The target is an ACT domain-containing protein from a Candidatus Bathyarchaeota archaeon.

Target sequence: MCGEYMLSIDGIGSIDTVIKSLLVIRRSRLKFRSVEATTNGYGVKIKIRINGLDDEASWIARKIESIASIASVQLLKGDC

Starting nanobody, numbered sequentially along the chain: EVQLVESGGGLVQAGGSLRLSCVASGILSSDAILAWYRQPPGNERDWVATIFLGRAKSADSVKGRFTVSRDNAKNTLYLQMNSLEPEDTATYYCWDNYRNIWGQGTLVTVSS

Predicted structure:
Amino acid sequence: MCGEYMLSIDGIGSIDTVIKSLLVIRRSRLKFRSVEATTNGYGVKIKIRINGLDDEASWIARKIESIASIASVQLLKGDC
Amino acid sequence: EVQLVESGGGLVQAGGSLRLSCVASGILSSDAILAWYRQPPGNERDWVATIFLGRAKSADSVKGRFTVSRDNAKNTLYLQMNSLEPEDTATYYCWDNYRNIWGQGTLVTVSS
Repeated sequence: MCGEYMLSIDGIGSIDTVIKSLLVIRRSRLKFRSVEATTNGYGVKIKIRINGLDDEASWIARKIESIASIASVQLLKGDC
Repeated sequence: EVQLVESGGGLVQAGGSLRLSCVASGILSSDAILAWYRQPPGNERDWVATIFLGRAKSADSVKGRFTVSRDNAKNTLYLQMNSLEPEDTATYYCWDNYRNIWGQGTLVTVSS
């Protein structure tokens, strides 16, 4: 299970923010595992589980954080 | 229990500037996600800008013209609006994400 990560994301809006986050993942070399998202129409919380290399996961977290509608991103590493 | 009150709106000519304030009646968390939204007449509320732990972001339509900032000691969120255009005419609201609370709004009218 080495190389497992979860992205915990808080952002503005709803489905567009989820889509933008997933597009960053899709263009990466990370393996997508799951996504969970909840919204009240103005704010959205997203959790994405991925597998891959440490450096790419960190870089992808920073890329997602640069999206205008995203306020915060935490990258949580799974156990090895 | 926490209330948000916006102020600083008014009538301004195109190209002008305004500074909006949003004062909280109680202490907001230092890690709160705070935002400005605006509602043009007859339209939905649109996101304008967000601040989180000193990191500011804004919608493409106002990027480079509007700046959001926060003074934690004064429990105040600011929106500096420069180079105003008639399409910026709206009621401006501040929003605290964690409490899901809104201010009453402050009207900005930009005349050509």

All structures and effects on binding here are computed rather than measured, and they may be mistaken.

If W95L is tested, it should come out far behind the parent sequence in predicted binding. The binder's Trp95, in CDR3, lies against the target's Tyr42 and Gly43, and with leucine the complex has no reliable pose. Glycine leaves the backbone exposed, and a broad, flat indole can presumably cover it and the neighbouring tyrosine as leucine cannot. Trp95 stays.

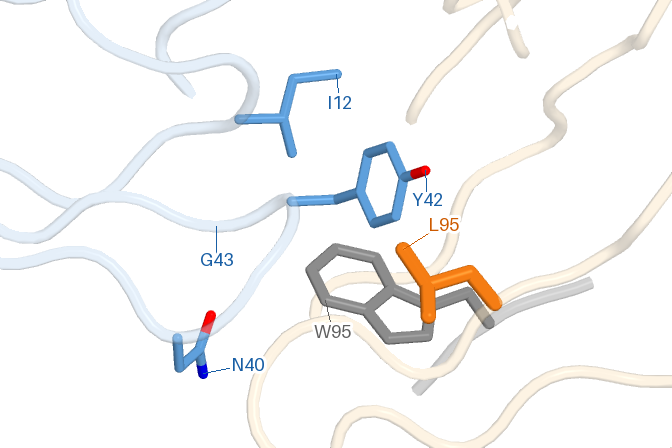
W95L near the target's Ile12, Asn40, Tyr42 and Gly43, with the old side chain in gray, the new one in orange and target residues in blue. These views use one predicted model apiece and draw its polar contacts as dashes; the text counts only contacts that most of the models share.

Probably, F52Y/G54D/S58Y leaves the binder holding the target more tightly, according to the prediction. In CDR2, Tyr52 rests on the target's strand residues Ala71 and Ser72 just as phenylalanine does. Position 54 makes no lasting contact before or after, and position 58 still only grazes the target's Ala68. The contacts do not explain the gain, and no single edit can claim it. This mutant becomes the parent sequence.

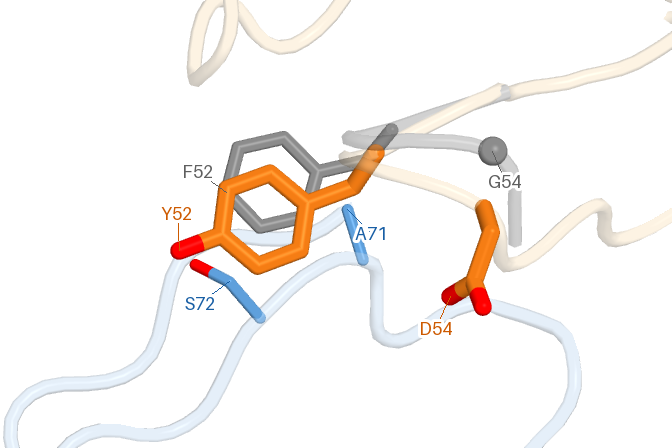
F52Y and G54D, shown with the target's Ala71 and Ser72.

Swapping in K57G/Y58N/N97R is predicted to make a much weaker binder, with no dependable pose. In the parent sequence, Lys57 of CDR2 hydrogen-bonds to the backbone of the target's Glu65, Ile67 and Ile70 and leans on Ala68, whereas the binder's Tyr58 and Asn97 touch only lightly. Glycine cannot replace those bonds, which makes K57G the main suspect, though it is not isolated. The edits are dropped.

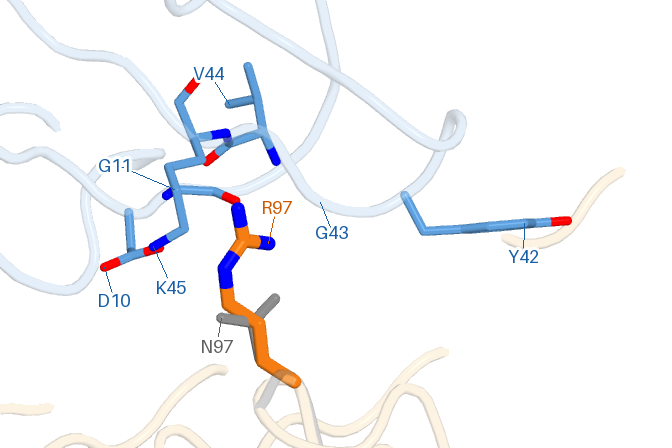
N97R laid onto the parent's pose, near the target's Asp10, Gly11, Gly43 and Lys45.

As a result of Y58W, predicted affinity holds about steady. Either ring merely brushes the target's Ala68, so position 58 seems too peripheral for extra aromatic surface to help. The parent sequence keeps Tyr58.

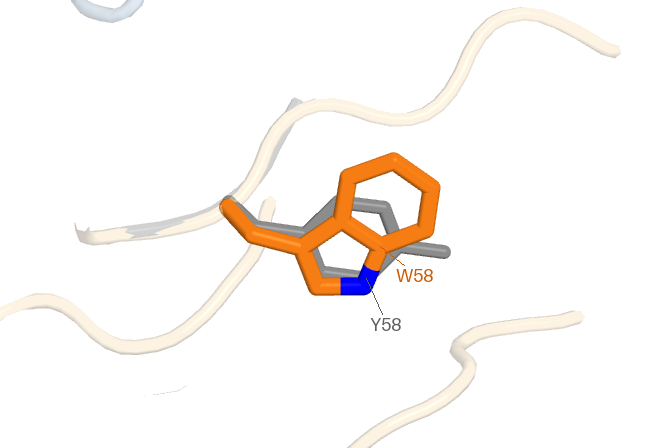
Y58W, with no target residue close enough to be drawn.

Against the parent sequence, I33R likely loses by a wide margin on predicted binding. The binder's Ile33, in CDR1, sits against the target's Asp10 and Ala71. An arginine near an aspartate might suggest a salt bridge, yet the mutant finds no convincing pose. The site may need a compact, nonpolar side chain and lack room for a long, charged one. Ile33 stays.

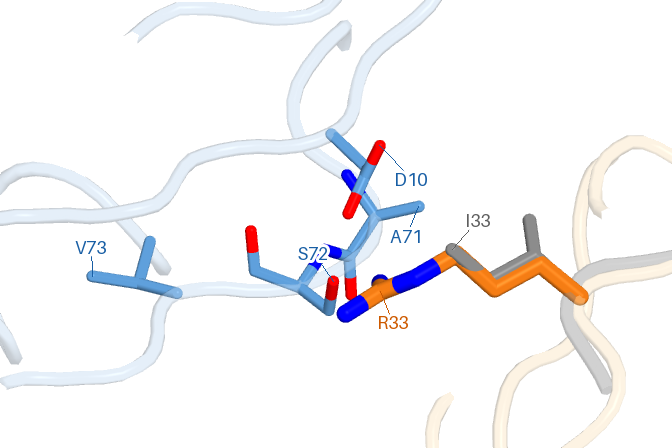
I33R laid onto the parent's pose, near the target's Asp10, Ala71, Ser72 and Val73.

If I33H/T50L/Y52N is tested, it is expected to trail the parent sequence badly. His33 still meets the target's Asp10 and Ala71, and Leu50 in CDR2 presses on Ile12 and Ala71, which threonine hardly reaches. Asn52 trades ring packing on Ala71 and Ser72 for a hydrogen bond to the Ala71 backbone. Losing the ring or burying a polar histidine may outweigh these new contacts. None of the edits is kept.

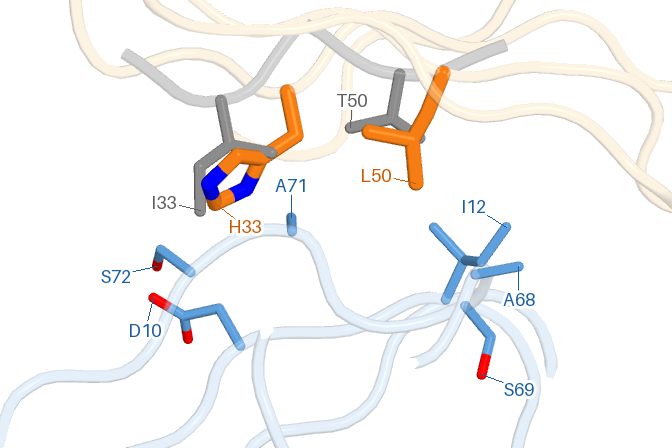
I33H and T50L, shown with the target's Asp10, Ile12, Ala68 and Ala71.

Probably, I33L/Y52L/K57N leaves the binder with a far looser predicted grip, and no pose can be trusted. Leucine branches differently from isoleucine at 33 and lacks the flat ring at 52, both positions that bear on the target's Ala71. Asparagine at 57 is likely too short to reach the backbone that lysine binds. Any of these could be responsible, and the parent sequence stands.

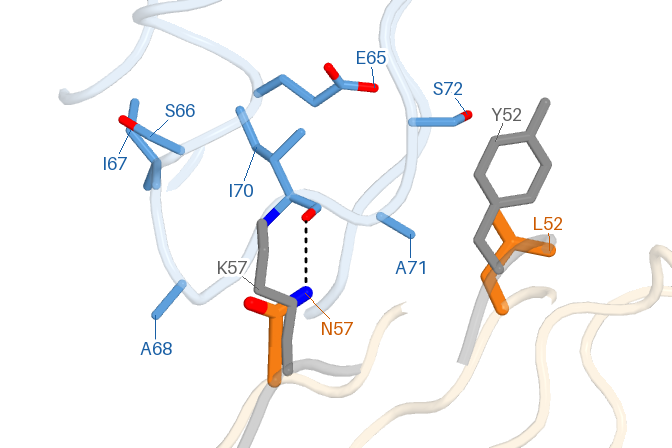
K57N and Y52L, shown with the target's Glu65, Ile67, Ile70, Ala71 and Ser72.

Swapping in I33N/Y52W/K57F is expected to give a much weaker binder, whose placement on the target is uncertain. Position 52 stays aromatic but grows, position 33 turns polar beside the target's Ala71, and the side chain at 57 can no longer donate hydrogen bonds. With so much altered, we learn little about tryptophan itself. The mutant is set aside.

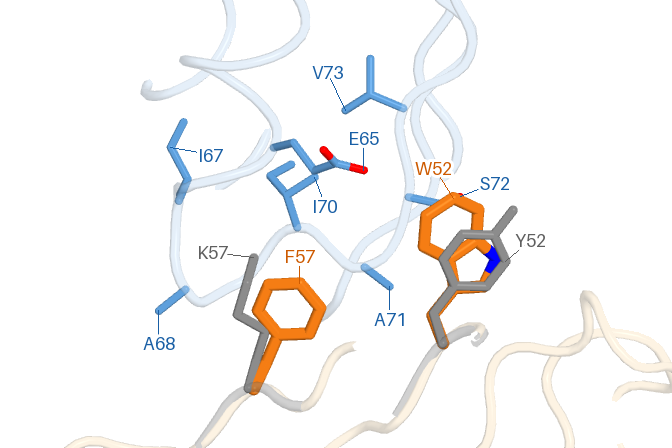
K57F and Y52W laid onto the parent's pose, near the target's Glu65, Ile67, Ile70, Ala71 and Ser72.

As a result of Y52R/R55Y/Y58R, predicted affinity falls sharply, and the complex lacks a credible pose. In the parent sequence, Arg55 of CDR2 lies against Glu65 on the target's helix and forms a salt bridge with it. Tyrosine cannot supply that charge, and the binder's ring at 52 goes at the same time. The new arginines evidently do not compensate, and nothing is carried forward.

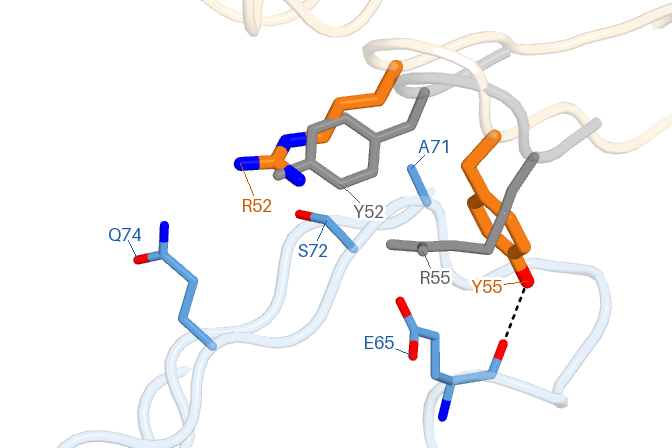
Y52R and R55Y, shown with the target's Glu65, Ala71, Ser72 and Gln74.

Against the parent sequence, Y52R/R55H/Y58I likely loses on predicted binding. Arg52 keeps contact with the target's Ser72 but not Ala71, His55 gives up the bridge to Glu65, and Ile58 loses the faint touch on Ala68. The loss is plain but smaller than with the preceding mutant, which shares Arg52, so the choices at 55 or 58 appear to matter too. These edits are also dropped.

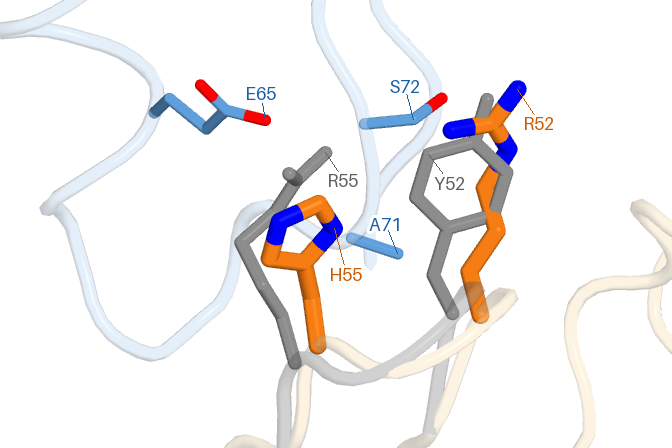
Y52R and R55H, shown with the target's Glu65, Ala71 and Ser72.

If R55K is tested, it should come out about level with the parent sequence in predicted binding. Lysine loses arginine's packing against the target's Glu65 but preserves the salt bridge. This suggests that a positive charge on a long side chain is what counts here. Arg55 is retained.

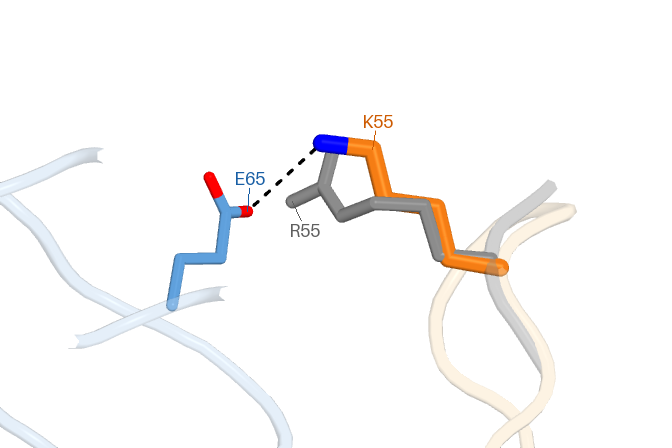
R55K beside the target's Glu65.

Probably, I33V/Y52E/N97L leaves the binder attached much less tightly in the model. Val33 reaches the target's Ala71 but no longer Asp10, and Leu97 in CDR3 only skims Asp10, Gly11 and Ile12. Glu52 replaces a packed ring with a negative charge near the target's Glu65, a plausible source of repulsion. The binder's unedited Tyr98 gains packing on Asp10 and a hydrogen bond to Ser72, apparently too little to help. The parent sequence is unchanged.

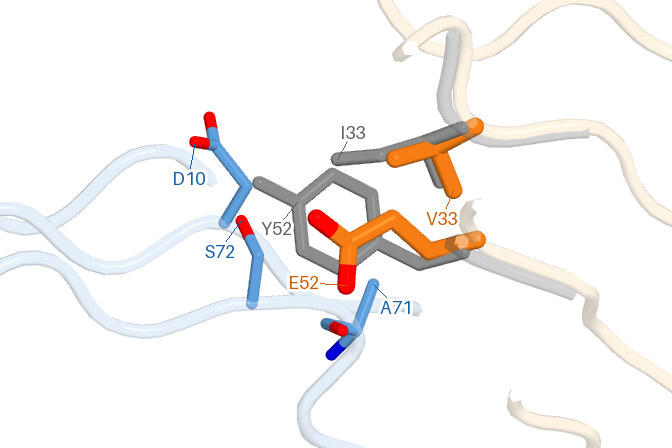
Y52E and I33V, shown with the target's Asp10, Ala71 and Ser72.

Swapping in S29P/S30I/Y98R is predicted to make a stronger binder. Positions 29 and 30 in CDR1 have no steady contact with the target in either form. In CDR3, Tyr98 has none in the parent sequence, but Arg98 forms a salt bridge with the target's Asp10. That bridge is the most natural explanation, although the CDR1 edits might contribute by shaping their loop. All three pass into the new parent sequence.

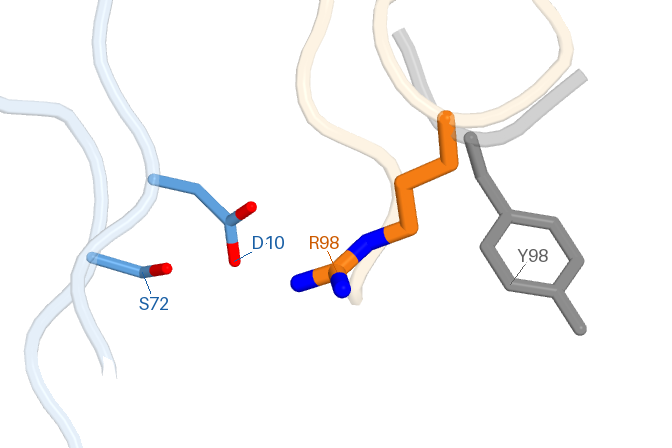
Y98R, shown with the target's Asp10 and Ser72.

As a result of N97Y, predicted affinity increases. The binder's Asn97 makes only glancing contact with the target's Asp10, Gly11 and Gly43. Tyr97 packs against Asp10 and Gly43 and hydrogen-bonds to both Asp10 and the backbone of Val44. A flat ring with a polar tip seems well suited to these strands, where glycines leave the backbone accessible. Here the gain belongs to one edit, and it joins the parent sequence.

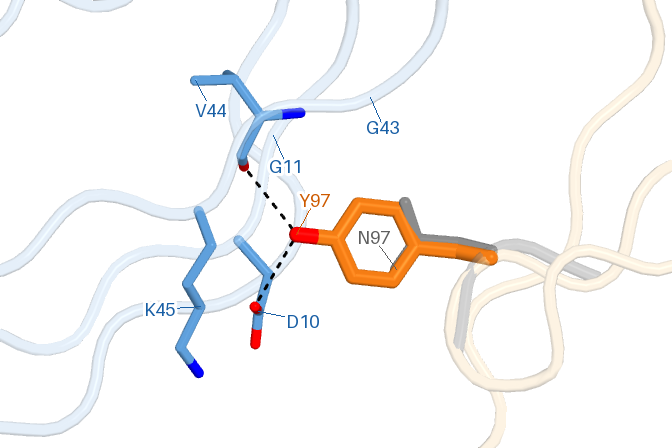
N97Y among the target's Asp10, Gly11, Gly43, Val44 and Lys45.

Against the parent sequence, Y97W likely ties on predicted binding. Tryptophan keeps the packing on the target's Asp10 and Gly43, extends it to Lys45, and exchanges tyrosine's hydrogen bonds for one to the Gly11 backbone. An aromatic ring that can donate a hydrogen bond thus seems to matter more than the exact partner. Tyr97 stays.

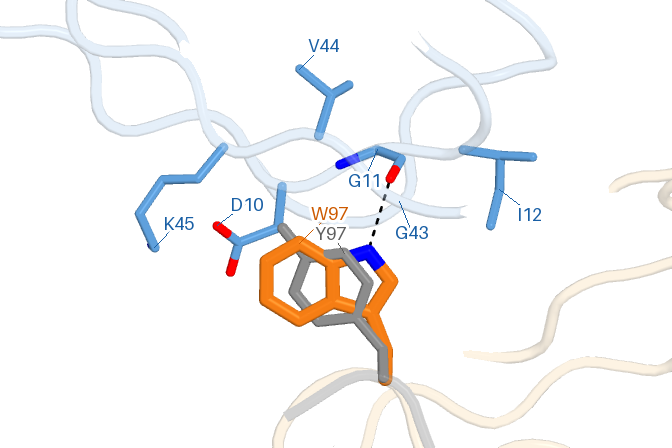
Y97W among the target's Asp10, Gly11, Gly43, Val44 and Lys45.

If K57F is tested, it is expected to finish far behind the parent sequence, without a well-defined pose. This edit isolates the binder's Lys57. Its amine probably caps the backbone carbonyls of the target's Glu65, Ile67 and Ile70, where a helix gives way to a loop, and a phenyl ring cannot do that. The same loss could account for the earlier mutants with glycine, asparagine or phenylalanine here. Lys57 is kept.

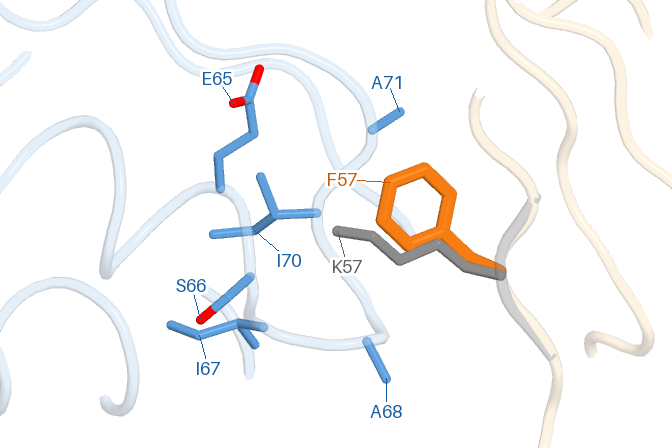
K57F laid onto the parent's pose, near the target's Glu65, Ile67, Ala68 and Ile70.

Probably, T50P/Y52F/R55N leaves the binder much weaker in predicted binding. Phe52 preserves the packing on the target's Ala71 and Ser72, and Pro50 settles against Ile12, but Asn55 loses the salt bridge to Glu65. Elsewhere the binder's Trp47 picks up the target's Ser69, while Arg98 loses its bridge to Asp10. Proline may distort the backbone and shift the fit, though the edits cannot be separated. None is adopted.

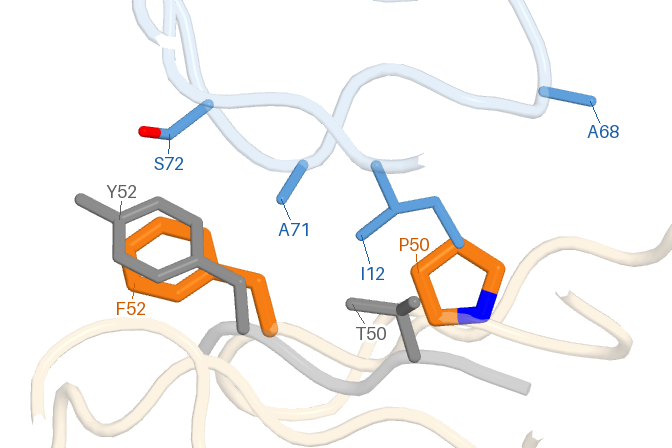
Y52F and T50P, shown with the target's Ile12, Ala68, Ala71 and Ser72.

Swapping in I33L/W95H/R98N is predicted to yield a far weaker binder with no reliable pose. The mutant reshapes the side chain on the target's Asp10 and Ala71, shrinks the ring on Tyr42 and Gly43, and removes the charge paired with Asp10. The result fits the earlier sensitivity of Trp95, but blame cannot be assigned to one edit. The parent sequence stands.

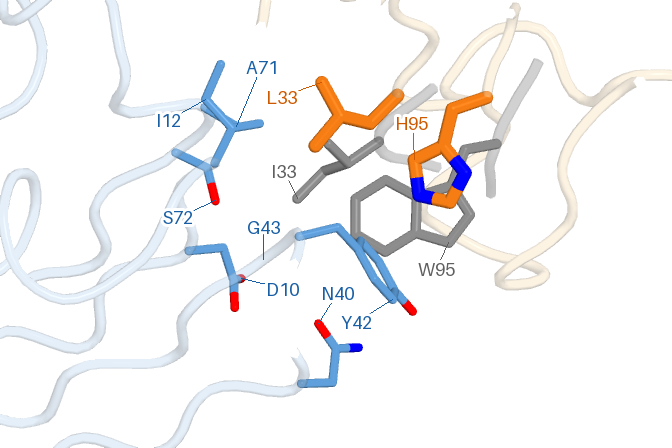
I33L and W95H, shown with the target's Asp10, Tyr42, Gly43 and Ala71.

The best design overall carries S29P/S30I/F52Y/G54D/S58Y/N97Y/Y98R. It is predicted to bind far better than the starting nanobody, and its interface is modelled with confidence.

Final sequence: EVQLVESGGGLVQAGGSLRLSCVASGILPIDAILAWYRQPPGNERDWVATIYLDRAKYADSVKGRFTVSRDNAKNTLYLQMNSLEPEDTATYYCWDYRRNIWGQGTLVTVSS

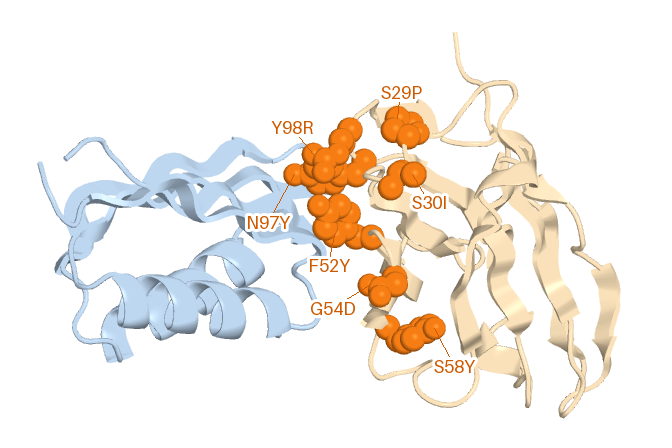
The final complex, with the target in pale blue, the binder in pale orange and the side chains that differ from the start as orange spheres.

For this target, the predictions favor aromatic cover over Tyr42 and Gly43. The binder's Trp95 supplies it, while the unedited framework residues Tyr37, Arg45 and Trp102 also lie against Tyr42. Beside them, position 97 does best as tyrosine or tryptophan, packing on the target's Asp10 and Gly43 and hydrogen-bonding to nearby backbone. Around the target's Ala71, the preference is for isoleucine at 33 and, on less direct evidence, tyrosine or phenylalanine at 52.

The predictions also favor well-placed positive charges: lysine at 57 for the target's backbone from Glu65 to Ile70, arginine or lysine at 55 for Glu65, and probably arginine at 98 for Asp10. They argue against shrinking Trp95, replacing Lys57 or putting arginine at 33. Mutants with an acid at 52, proline at 50 or no positive charge at 55 also fare poorly, though always in combination with other edits. Enlarging the ring at the peripheral position 58 brings no predicted benefit.